# Mutating an antibody Fv against a Helicobacter dihydroneopterin aldolase

A lysine on a short helix is the landmark of this site, with an aspartate, a phenylalanine and an arginine close by and loops on either side. The target is a dihydroneopterin aldolase/epimerase domain-containing protein from an unclassified Helicobacter, and the binder is an antibody Fv.

Target sequence: MQSLTLIIENFELEAIIGILDFERKIPQKILLEGVFTYDYHDKDFIDYIRVKNLIKELLETKQYGLIEEALLDIIKHLKQNFNPITSISLTLKKPQITNDCIVGVKVNKTF

Starting Fv: VH: QVQLQESGPGLVKPSETLSLTCSVSGGSISFPQLTWIRQPPGKGLEWVGYILSNRITNYNPSLKSRITISVAPSKNHFSLELTSMTAADTAVYYCARDDQKENKFSEYWGQGTLVTVSS VL: DIVMTQSPVSLPVTPGEPASISCNSSQSLVNDFGINMVDWYLQKPGQSPKLMIYLASYRAFGVPDRFSGSGSGTDFTLKISRVEAEDVGVYYCMQSQQKPATFGPGTRVDIK

The predicted pose of the binder on its target:
């Protein structure tokens, strides 16, 4: 058994996210970064295309409110669909919401 | 396509509590905003409040102490409770829900239900 | 509360002609993010209101491209490039910059 890490960086999406009235109406650019540790054996690996597609589908269809809620729900779905994952670090940022900084939330979860 | 239908009493006595339910079906988004709006007869529209799917609420400050908006666990219906009814609360009450399709926002309204406050 | 006003109160139109409706607010409707917090609704006779334009200039899903919105700050306009018979009704603007959201008094668009 080996512990390997899948890395996703600079994953840009447009999504409905946030609780402000205008955030519910128009998509905003979001930036995701993720680190996914998993148990590897017998050439079983985590398909990064399927990981990306699941994250994209959830953000495009769920239209989450708080970033915290989005990250926790996404992590739940990732573990359910990719059982070998042993830890997830996932960050979601809203680079366009302010003009003087980039705000975001990071969640680290070990299973 | 999103469809909504209001239900509840058409007549309420002064000081009593109005309880309305909106049944909701269809739509493509999983975390909708669910809204109540009212229109006094022959007058313009007045926003009452909304609830998000995570149960965060936002109420019209002039009504805030009298409003409770809630949503069923299945999210197939949501409700408005408005306490201490007076004649000023006589209106057609609408429920509404948002949706997104092809990157365009939409808001769908029920047909409305008239609530009359009368002794 | 932010007061919304509309002009004209009544707008008789002939099918095929353009129409223009104005909305004015007592305070700026630009939020801290540079977004104009104004929506436009049409209430056809005997029907519930329908969202036409959101955030000043975006057409809602299913709204024909003959409808357009413009403006910023305190002055906003809804335009219909060529009016059709189905466009009759009362048009309301609404601000969501401050709670409570408030509607304008409406502009009645009628044929002739």
């Amino acid at each position: 058994m080996q512990s390997l890490t899948l890395i996703i960086e600079n994953f840009e999406l447009e999504a409905i996210i946030g609780i402000l009235d205008f955030e519910r109406k128009i998509p905003q650019k979001i930036l995701l970064e993720g680190v996914f540790t998993y148990d590897y054996h017998d050439k079983d690996f985590i398909d990064y295309i399927r990981v990306k597609n699941l994250i994209k589908e959830l953000l495009e269809t769920k239209q989450y409110g708080l970033i915290e809620e989005a990250l926790l729900d996404i992590i739940k779905h990732l573990k359910q669909n990719f059982n070998p994952i042993t830890s997830i670090s996932l960050t979601l940022k809203k680079p366009q919401i302010t003009n003087d900084c980039i705000v975001g939330v990071k969640v680290n979860k070990t299973f | 396509q999103v469809q909504l239908q209001e239900s509840g009493p058409g007549l309420v006595k002064p000081s009593e509590t109005l309880s309305l339910t909106c049944s909701v079906s269809g739509g493509s988004i999983s975390f909708p905003q669910l809204t109540w709006i009212r229109q006094p007869p022959g007058k313009g529209l007045e926003w009452v409040g909304y609830i998000l799917s995570n149960r965060i609420t936002n109420y019209n400050p002039s009504l805030k102490s009298r409003i409770t908006i809630s949503v069923a666990p299945s999210k197939n219906h949501f409700s408005l409770e408005l306490t201490s009814m007076t004649a000023a609360d006589t209106a057609v009450y609408y429920c509404a829900r948002d949706d997104q399709k092809e990157n365009k926002f939409s808001e769908y309204w029920g047909q409305g239900t008239l609530v009359t406050v009368s002794s | 509360d932010i007061v919304m006003t509309q002009s004209p109160v009544s707008l008789p139109v002939t099918p095929g002609e353009p129409a223009s409706i104005s909305c004015n607010s007592s305070q700026s409707l630009v939020n801290d993010f540079g977004i104009n917090m104004v929506d436009w609704y049409l209430q056809k006779p005997g029907q519930s209101p329908k969202l036409m334009i959101y955030l000043a200039s975006y057409r809602a899903f299913g709204v024909p491209d003959r409808f357009s919105g413009s403006g910023s700050g305190t002055d906003f306009t809804l335009k219909i490039s060529r009016v059709e018979a189905e466009d009759v009704g009362v048009y309301y603007c609404m601000q969501s910059q401050q709670k409570p959201a408030t509607f304008g008094p409406g502009t009645r668009v009628d044929i002739k």

The structures are computed, and every effect described comes from scoring a predicted interface, so nothing here is measured. Numbering runs sequentially along each chain and follows no antibody scheme.

In the starting model, that lysine, target K25, forms a salt bridge with light D39 and lies against light Y54, light L55 and heavy F105. The light chain also covers target F22 and I26, while CDR-H1 meets the target's K62 to Y64 loop. Each round mutates the incumbent, the best design so far, and is compared with it.

## Round 1: heavy F31->L / heavy L52->F

Swapping in heavy F31->L / heavy L52->F is predicted to leave the Fv an about equally good binder. In CDR-H1, the leucine keeps target Y64 but gives up K62. In CDR-H2, the new ring extends from target I19 to R24 and G65. The loss and gain may cancel, and the starting design remains the incumbent.

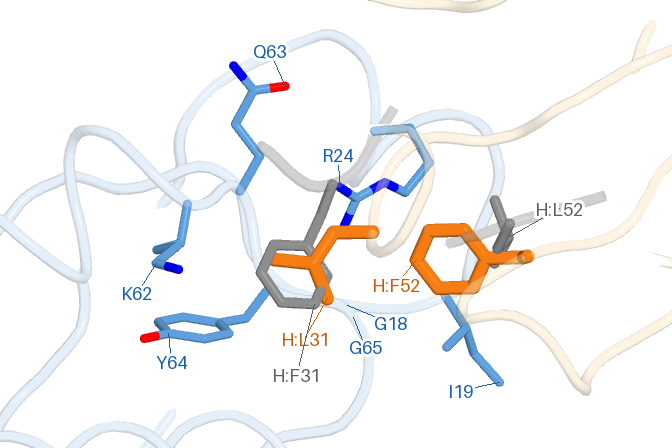
Heavy F31->L / heavy L52->F near target I19, R24, K62 and Y64, with old side chains gray, new ones orange and target residues blue. Dashes in these pictures mark polar contacts in a single prediction; a bond that most other predictions lack is treated as absent in the text.

## Round 2: heavy Y50->N / heavy D98->K / light D39->W / light Y54->E

With heavy Y50->N / heavy D98->K / light D39->W / light Y54->E, the Fv's predicted hold loosens drastically. No reliable pose emerges, so only the old contacts can guide us. Heavy Y50 and D98 merely graze target D21 and R24, whereas light D39 and Y54 both hold K25. Replacing the lysine's charge partner with a bulky indole is a plausible culprit, though the mutations cannot be separated. The set is dropped.

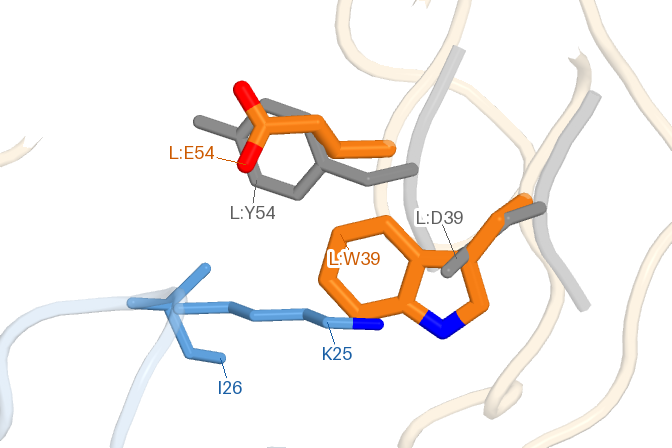
Light D39->W / light Y54->E, overlaid on the earlier design's pose, with target K25 and I26.

## Round 3: heavy F105->R

Heavy F105->R is predicted to underperform the incumbent by a wide margin. The CDR-H3 phenylalanine rests against target R24 and K25, whose long aliphatic stems suit a ring. The variant has no dependable placement, but an arginine here would probably both spoil that packing and bring positive charge to an already positive patch. F105 stays.

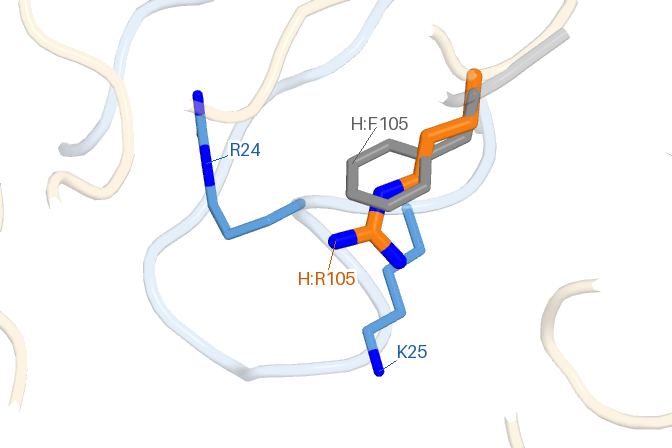
Heavy F105->R beside target R24 and K25.

## Round 4: heavy R55->H

The computed affinity with heavy R55->H roughly equals the incumbent's. Neither side chain at this CDR-H2 position makes lasting contact with the target, which fits the lack of effect. The arginine is retained.

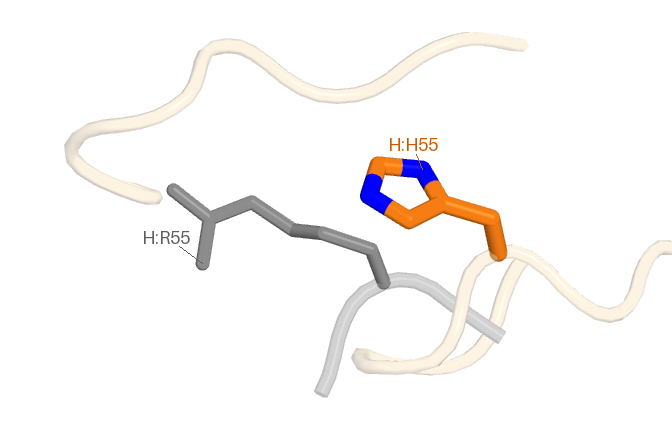
Heavy R55->H, with no target residue near enough to draw.

## Round 5: heavy D98->Y / light Y54->I

Heavy D98->Y / light Y54->I is expected to weaken the complex severely, and the model cannot settle on a pose. The pair removes an acid at the fringe of target R24 and the framework ring lying against K25. Both positions were also mutated in round 2, so one or both probably matter. Neither mutation is kept.

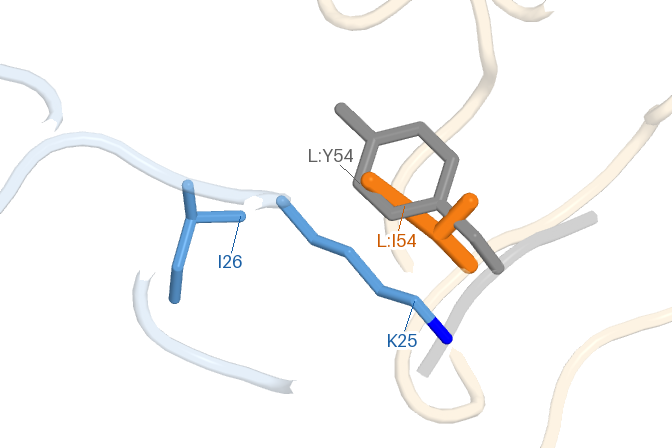
Light Y54->I beside target K25 and I26.

## Round 6: heavy F31->Y

Swapping in heavy F31->Y makes the Fv a stronger binder in the prediction. The ring still packs on target K62 and Y64, but now also reaches E69, and the residue's backbone hydrogen-bonds to R24. Tyrosine seems well suited to a spot where an aromatic surface borders an acidic helix, perhaps by seating the loop a little differently. This becomes the incumbent.

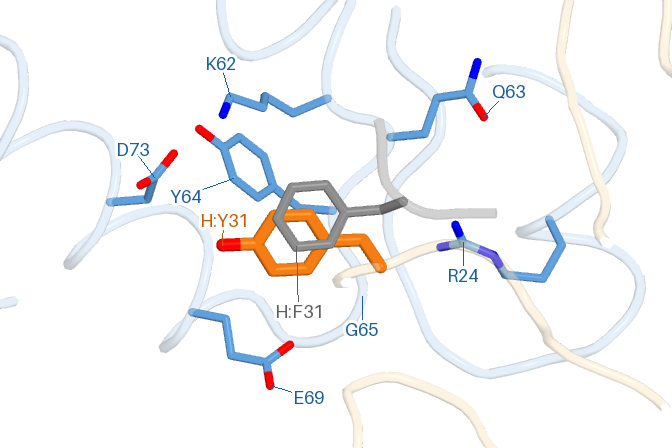
Heavy F31->Y among target R24, K62, Y64 and E69.

## Round 7: light L55->F / light S96->T

With light L55->F / light S96->T, the modelled grip slackens sharply. In CDR-L2, the phenylalanine keeps the leucine's contacts with target K25 and I26 and adds F22. In CDR-L3, threonine skims D21 and K25 just as serine does. The contacts do not explain the loss, although extra bulk around the lysine could cause crowding. Both mutations are discarded.

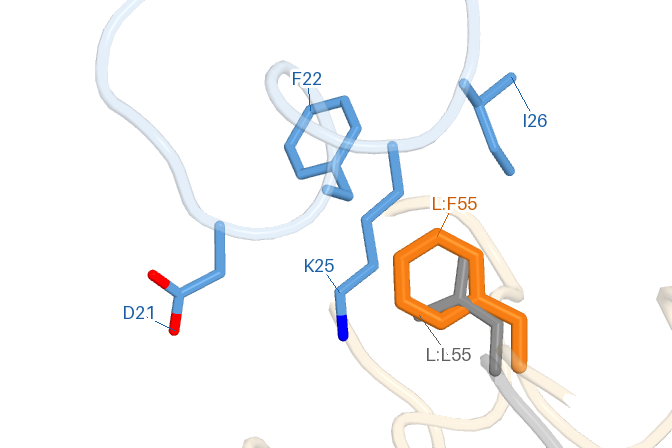
Light L55->F with target F22, K25 and I26.

## Round 8: heavy P32->Y / heavy L52->E

Heavy P32->Y / heavy L52->E is predicted to fall far behind the incumbent, with no trustworthy pose. The proline only brushes target R24, but may shape the loop carrying heavy Y31. The leucine packs on target I19 and R24, and the isoleucine would be a poor neighbor for a carboxylate. Either could account for the result, and the incumbent stands.

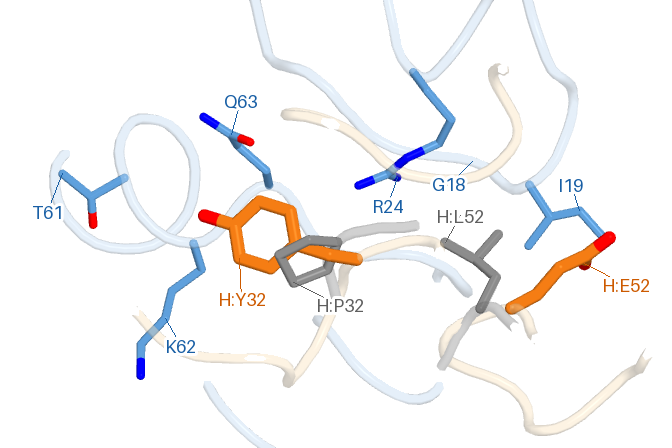
Heavy P32->Y / heavy L52->E, overlaid on the earlier design's pose, near target I19, R24 and Q63.

## Round 9: heavy Q100->V / light I35->Y

The predicted affinity with heavy Q100->V / light I35->Y exceeds the incumbent's. In CDR-H3, valine gives up the glutamine's hydrogen bonds to the backbone of target R24 and K25. It packs on I16 and K25 and bonds through its own backbone to Q63, which neighboring heavy D99 now also hydrogen-bonds. In CDR-L1, tyrosine spans target F22 and I26, where isoleucine reaches only F22. Better coverage of hydrophobic surface is a reasonable explanation for either mutation, and both are carried forward.

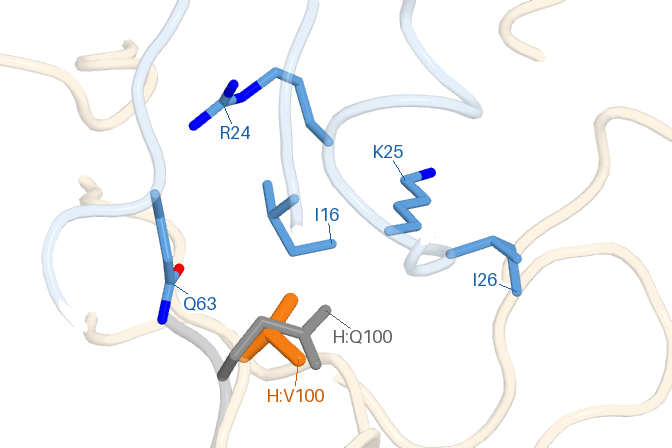
Heavy Q100->V with target I16, R24, K25 and Q63.

## Round 10: heavy S53->D / heavy N54->G / light M37->L / light A101->Y

Heavy S53->D / heavy N54->G / light M37->L / light A101->Y is expected to strengthen the complex. Where the CDR-H2 serine hydrogen-bonds to target E69, aspartate bonds to the backbone of G65 and L66 and packs against G65 and E69. Backbone amides make good partners for a carboxylate, which may outweigh having a glutamate nearby. Heavy G54 makes no contact, though it could ease the turn. Light L37 draws back from target D21 and F22, and light Y101 just reaches D21.

The surroundings shift too. Heavy Y31 gains a hydrogen bond to target D73 and heavy P32 meets Q63, while heavy I56 leaves I19, heavy D99 releases Q63 and heavy V100 leaves K25. The whole set enters the incumbent, with no single mutation isolated.

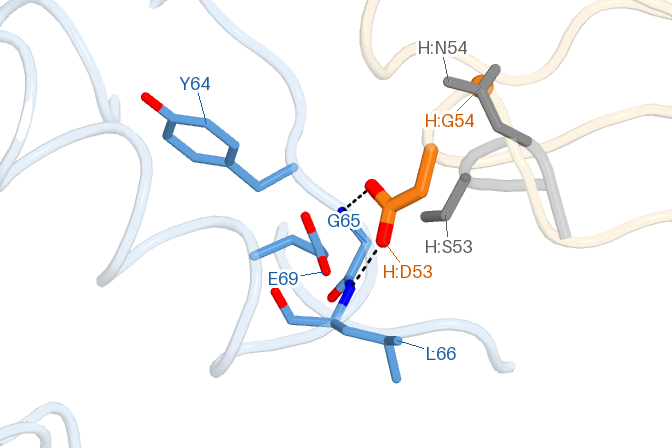
Heavy S53->D / heavy N54->G beside target G65, L66 and E69.

## Round 11: heavy D53->S / light S96->D

Swapping in heavy D53->S / light S96->D leaves a weaker predicted binder. The restored serine exchanges the backbone bonds for its old bond to target E69, and heavy Y31 and P32 lose D73 and Q63. Light D96 gains a salt bridge to target K25, but sets a negative charge beside D21, which the serine had hydrogen-bonded. New bonds from CDR-H3 to target Q63 and from light Y101 to D21 apparently do not compensate. The incumbent keeps heavy D53 and light S96.

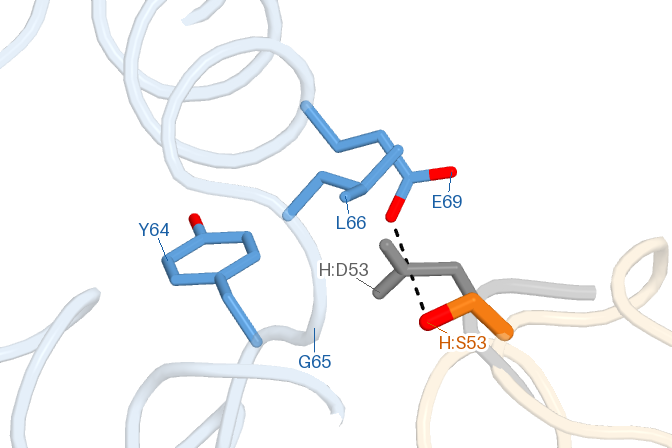
Heavy D53->S beside target G65, L66 and E69.

## Round 12: light Y54->E / light Y58->N

With light Y54->E / light Y58->N, the hold is predicted to loosen. Glutamate still lies against target K25, but forms no salt bridge to make up for the missing ring. Asparagine, in CDR-L2, no longer reaches target I26. These surfaces seem to prefer broad aromatic cover to smaller polar groups, and both tyrosines stay.

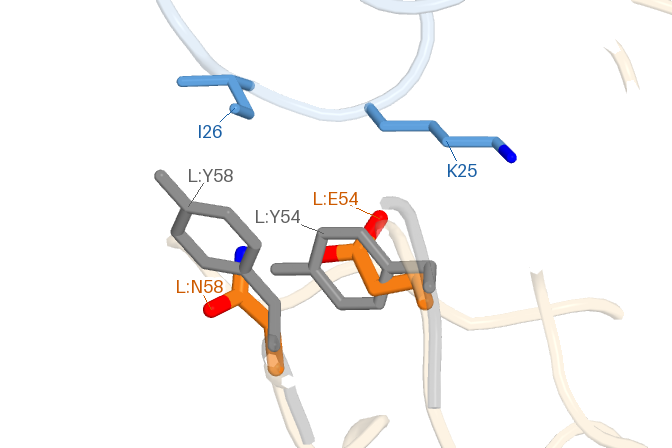
Light Y54->E / light Y58->N with target K25 and I26.

## Round 13: heavy Y31->V / heavy L52->Y / heavy R97->Y / light S96->N

Heavy Y31->V / heavy L52->Y / heavy R97->Y / light S96->N is computed to trail the incumbent badly. Heavy V31 touches only target Q63, abandoning K62, Y64 and D73. Heavy Y52 keeps target R24 but loses I19, heavy Y97 loses a marginal contact with Q63, and light N96 lacks the hydrogen bond to D21.

Heavy D53 also slips off target G65, with its charge now close to E69. New contacts from heavy N103 to target P27 and light Y101 to D21 seem small recompense for unseating CDR-H1 and CDR-H2. None of the mutations is kept.

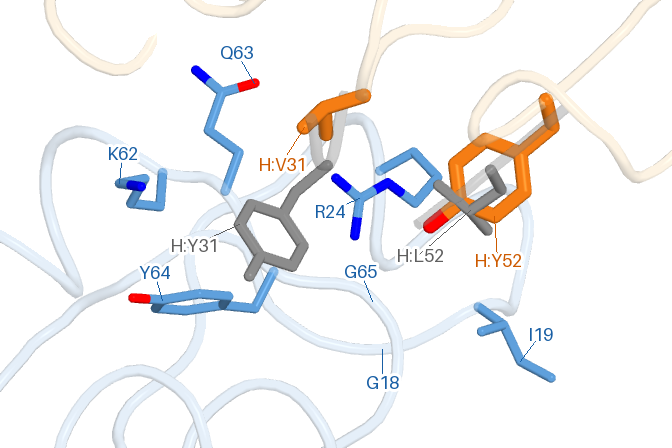
Heavy Y31->V / heavy L52->Y near target I19, R24, K62, Q63 and Y64.

## Round 14: heavy R55->H / heavy E107->I

The modelled affinity with heavy R55->H / heavy E107->I surpasses the incumbent's. Unlike in round 4, heavy R55 now has a partner, forming a salt bridge with target E69, and histidine replaces this with a hydrogen bond. Heavy 107, in CDR-H3, stays clear of the target before and after. The contacts offer no obvious reason for the gain, which could come from histidine's fit in the altered loop or from an indirect effect of isoleucine. Both join the incumbent.

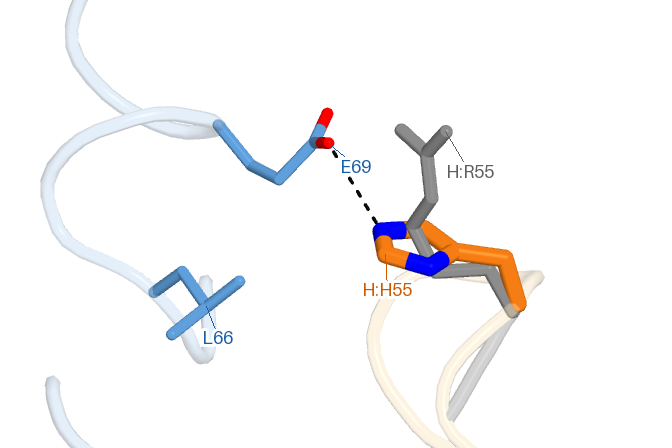
Heavy R55->H beside target L66 and E69.

## Round 15: heavy Y31->F / light Y35->F

Heavy Y31->F / light Y35->F is expected to leave the complex essentially unchanged. Heavy F31 still packs on target K62, Y64 and D73, losing only the hydrogen bond, and light F35 still covers F22 and I26. The rings appear to do most of the work in this background, so the gain in round 6 may have depended on its setting. The incumbent keeps its tyrosines.

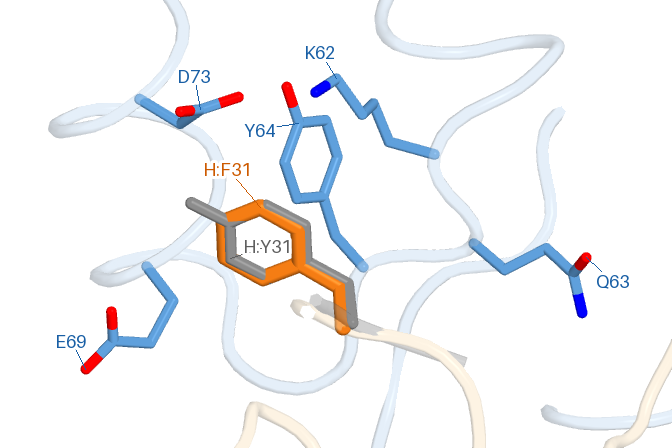
Heavy Y31->F among target K62, Y64 and D73.

## Round 16: heavy V100->F

Swapping in heavy V100->F gives a binder of about the same predicted strength. The ring keeps target I16 and adds P27, but heavy D98 loses its backbone hydrogen bond to Q63. There seems to be room for a larger hydrophobe without net benefit, and valine stays.

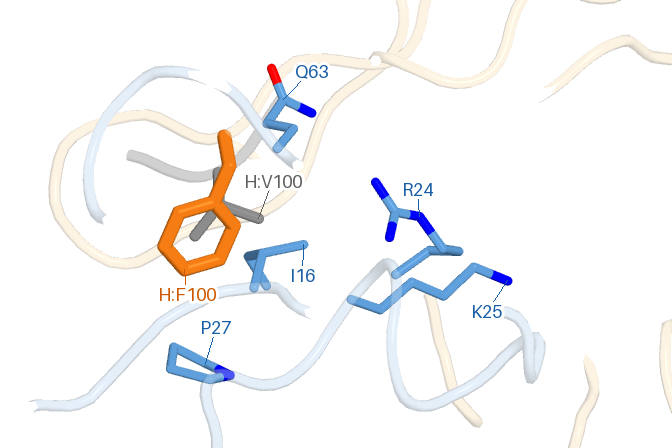
Heavy V100->F with target I16, P27 and Q63.

## The best design and what the target wants

The best design is the incumbent from round 14, predicted to bind far better than the start, with a confidently modelled interface. It carries heavy F31->Y / S53->D / N54->G / R55->H / Q100->V / E107->I and light I35->Y / M37->L / A101->Y.

Final Fv: VH: QVQLQESGPGLVKPSETLSLTCSVSGGSISYPQLTWIRQPPGKGLEWVGYILDGHITNYNPSLKSRITISVAPSKNHFSLELTSMTAADTAVYYCARDDVKENKFSIYWGQGTLVTVSS VL: DIVMTQSPVSLPVTPGEPASISCNSSQSLVNDFGYNLVDWYLQKPGQSPKLMIYLASYRAFGVPDRFSGSGSGTDFTLKISRVEAEDVGVYYCMQSQQKPYTFGPGTRVDIK

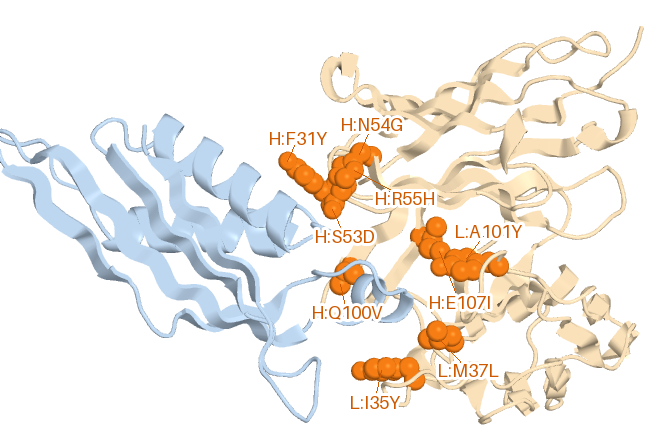
The whole final complex, with the target pale blue, the Fv pale orange and side chains that differ from the start as orange spheres.

The predictions favor enclosing target K25 with an acid at light 39, rings at light 54 and heavy 105, and leucine at light 55. They favor aromatics at light 33, 35 and 58 over the hydrophobic patch of target L20, F22, I26 and I97, and a small neutral hydrogen-bond donor at light 96 for D21.

On the heavy chain, the preferred pattern is a ring at 31 against target K62, Y64 and D73, and hydrophobes at 52 and 100 for I19 and I16. Aspartate at heavy 53 suits the backbone of target G65 and L66, with histidine at heavy 55 facing E69.

The clearest thing to avoid is arginine at heavy 105, beside target R24 and K25. On the less direct evidence of combined mutations, the predictions also disfavor an acid next to target D21 or I19, extra bulk at light 55, replacing heavy P32 or D98, and stripping away the rings around target K25 and I26.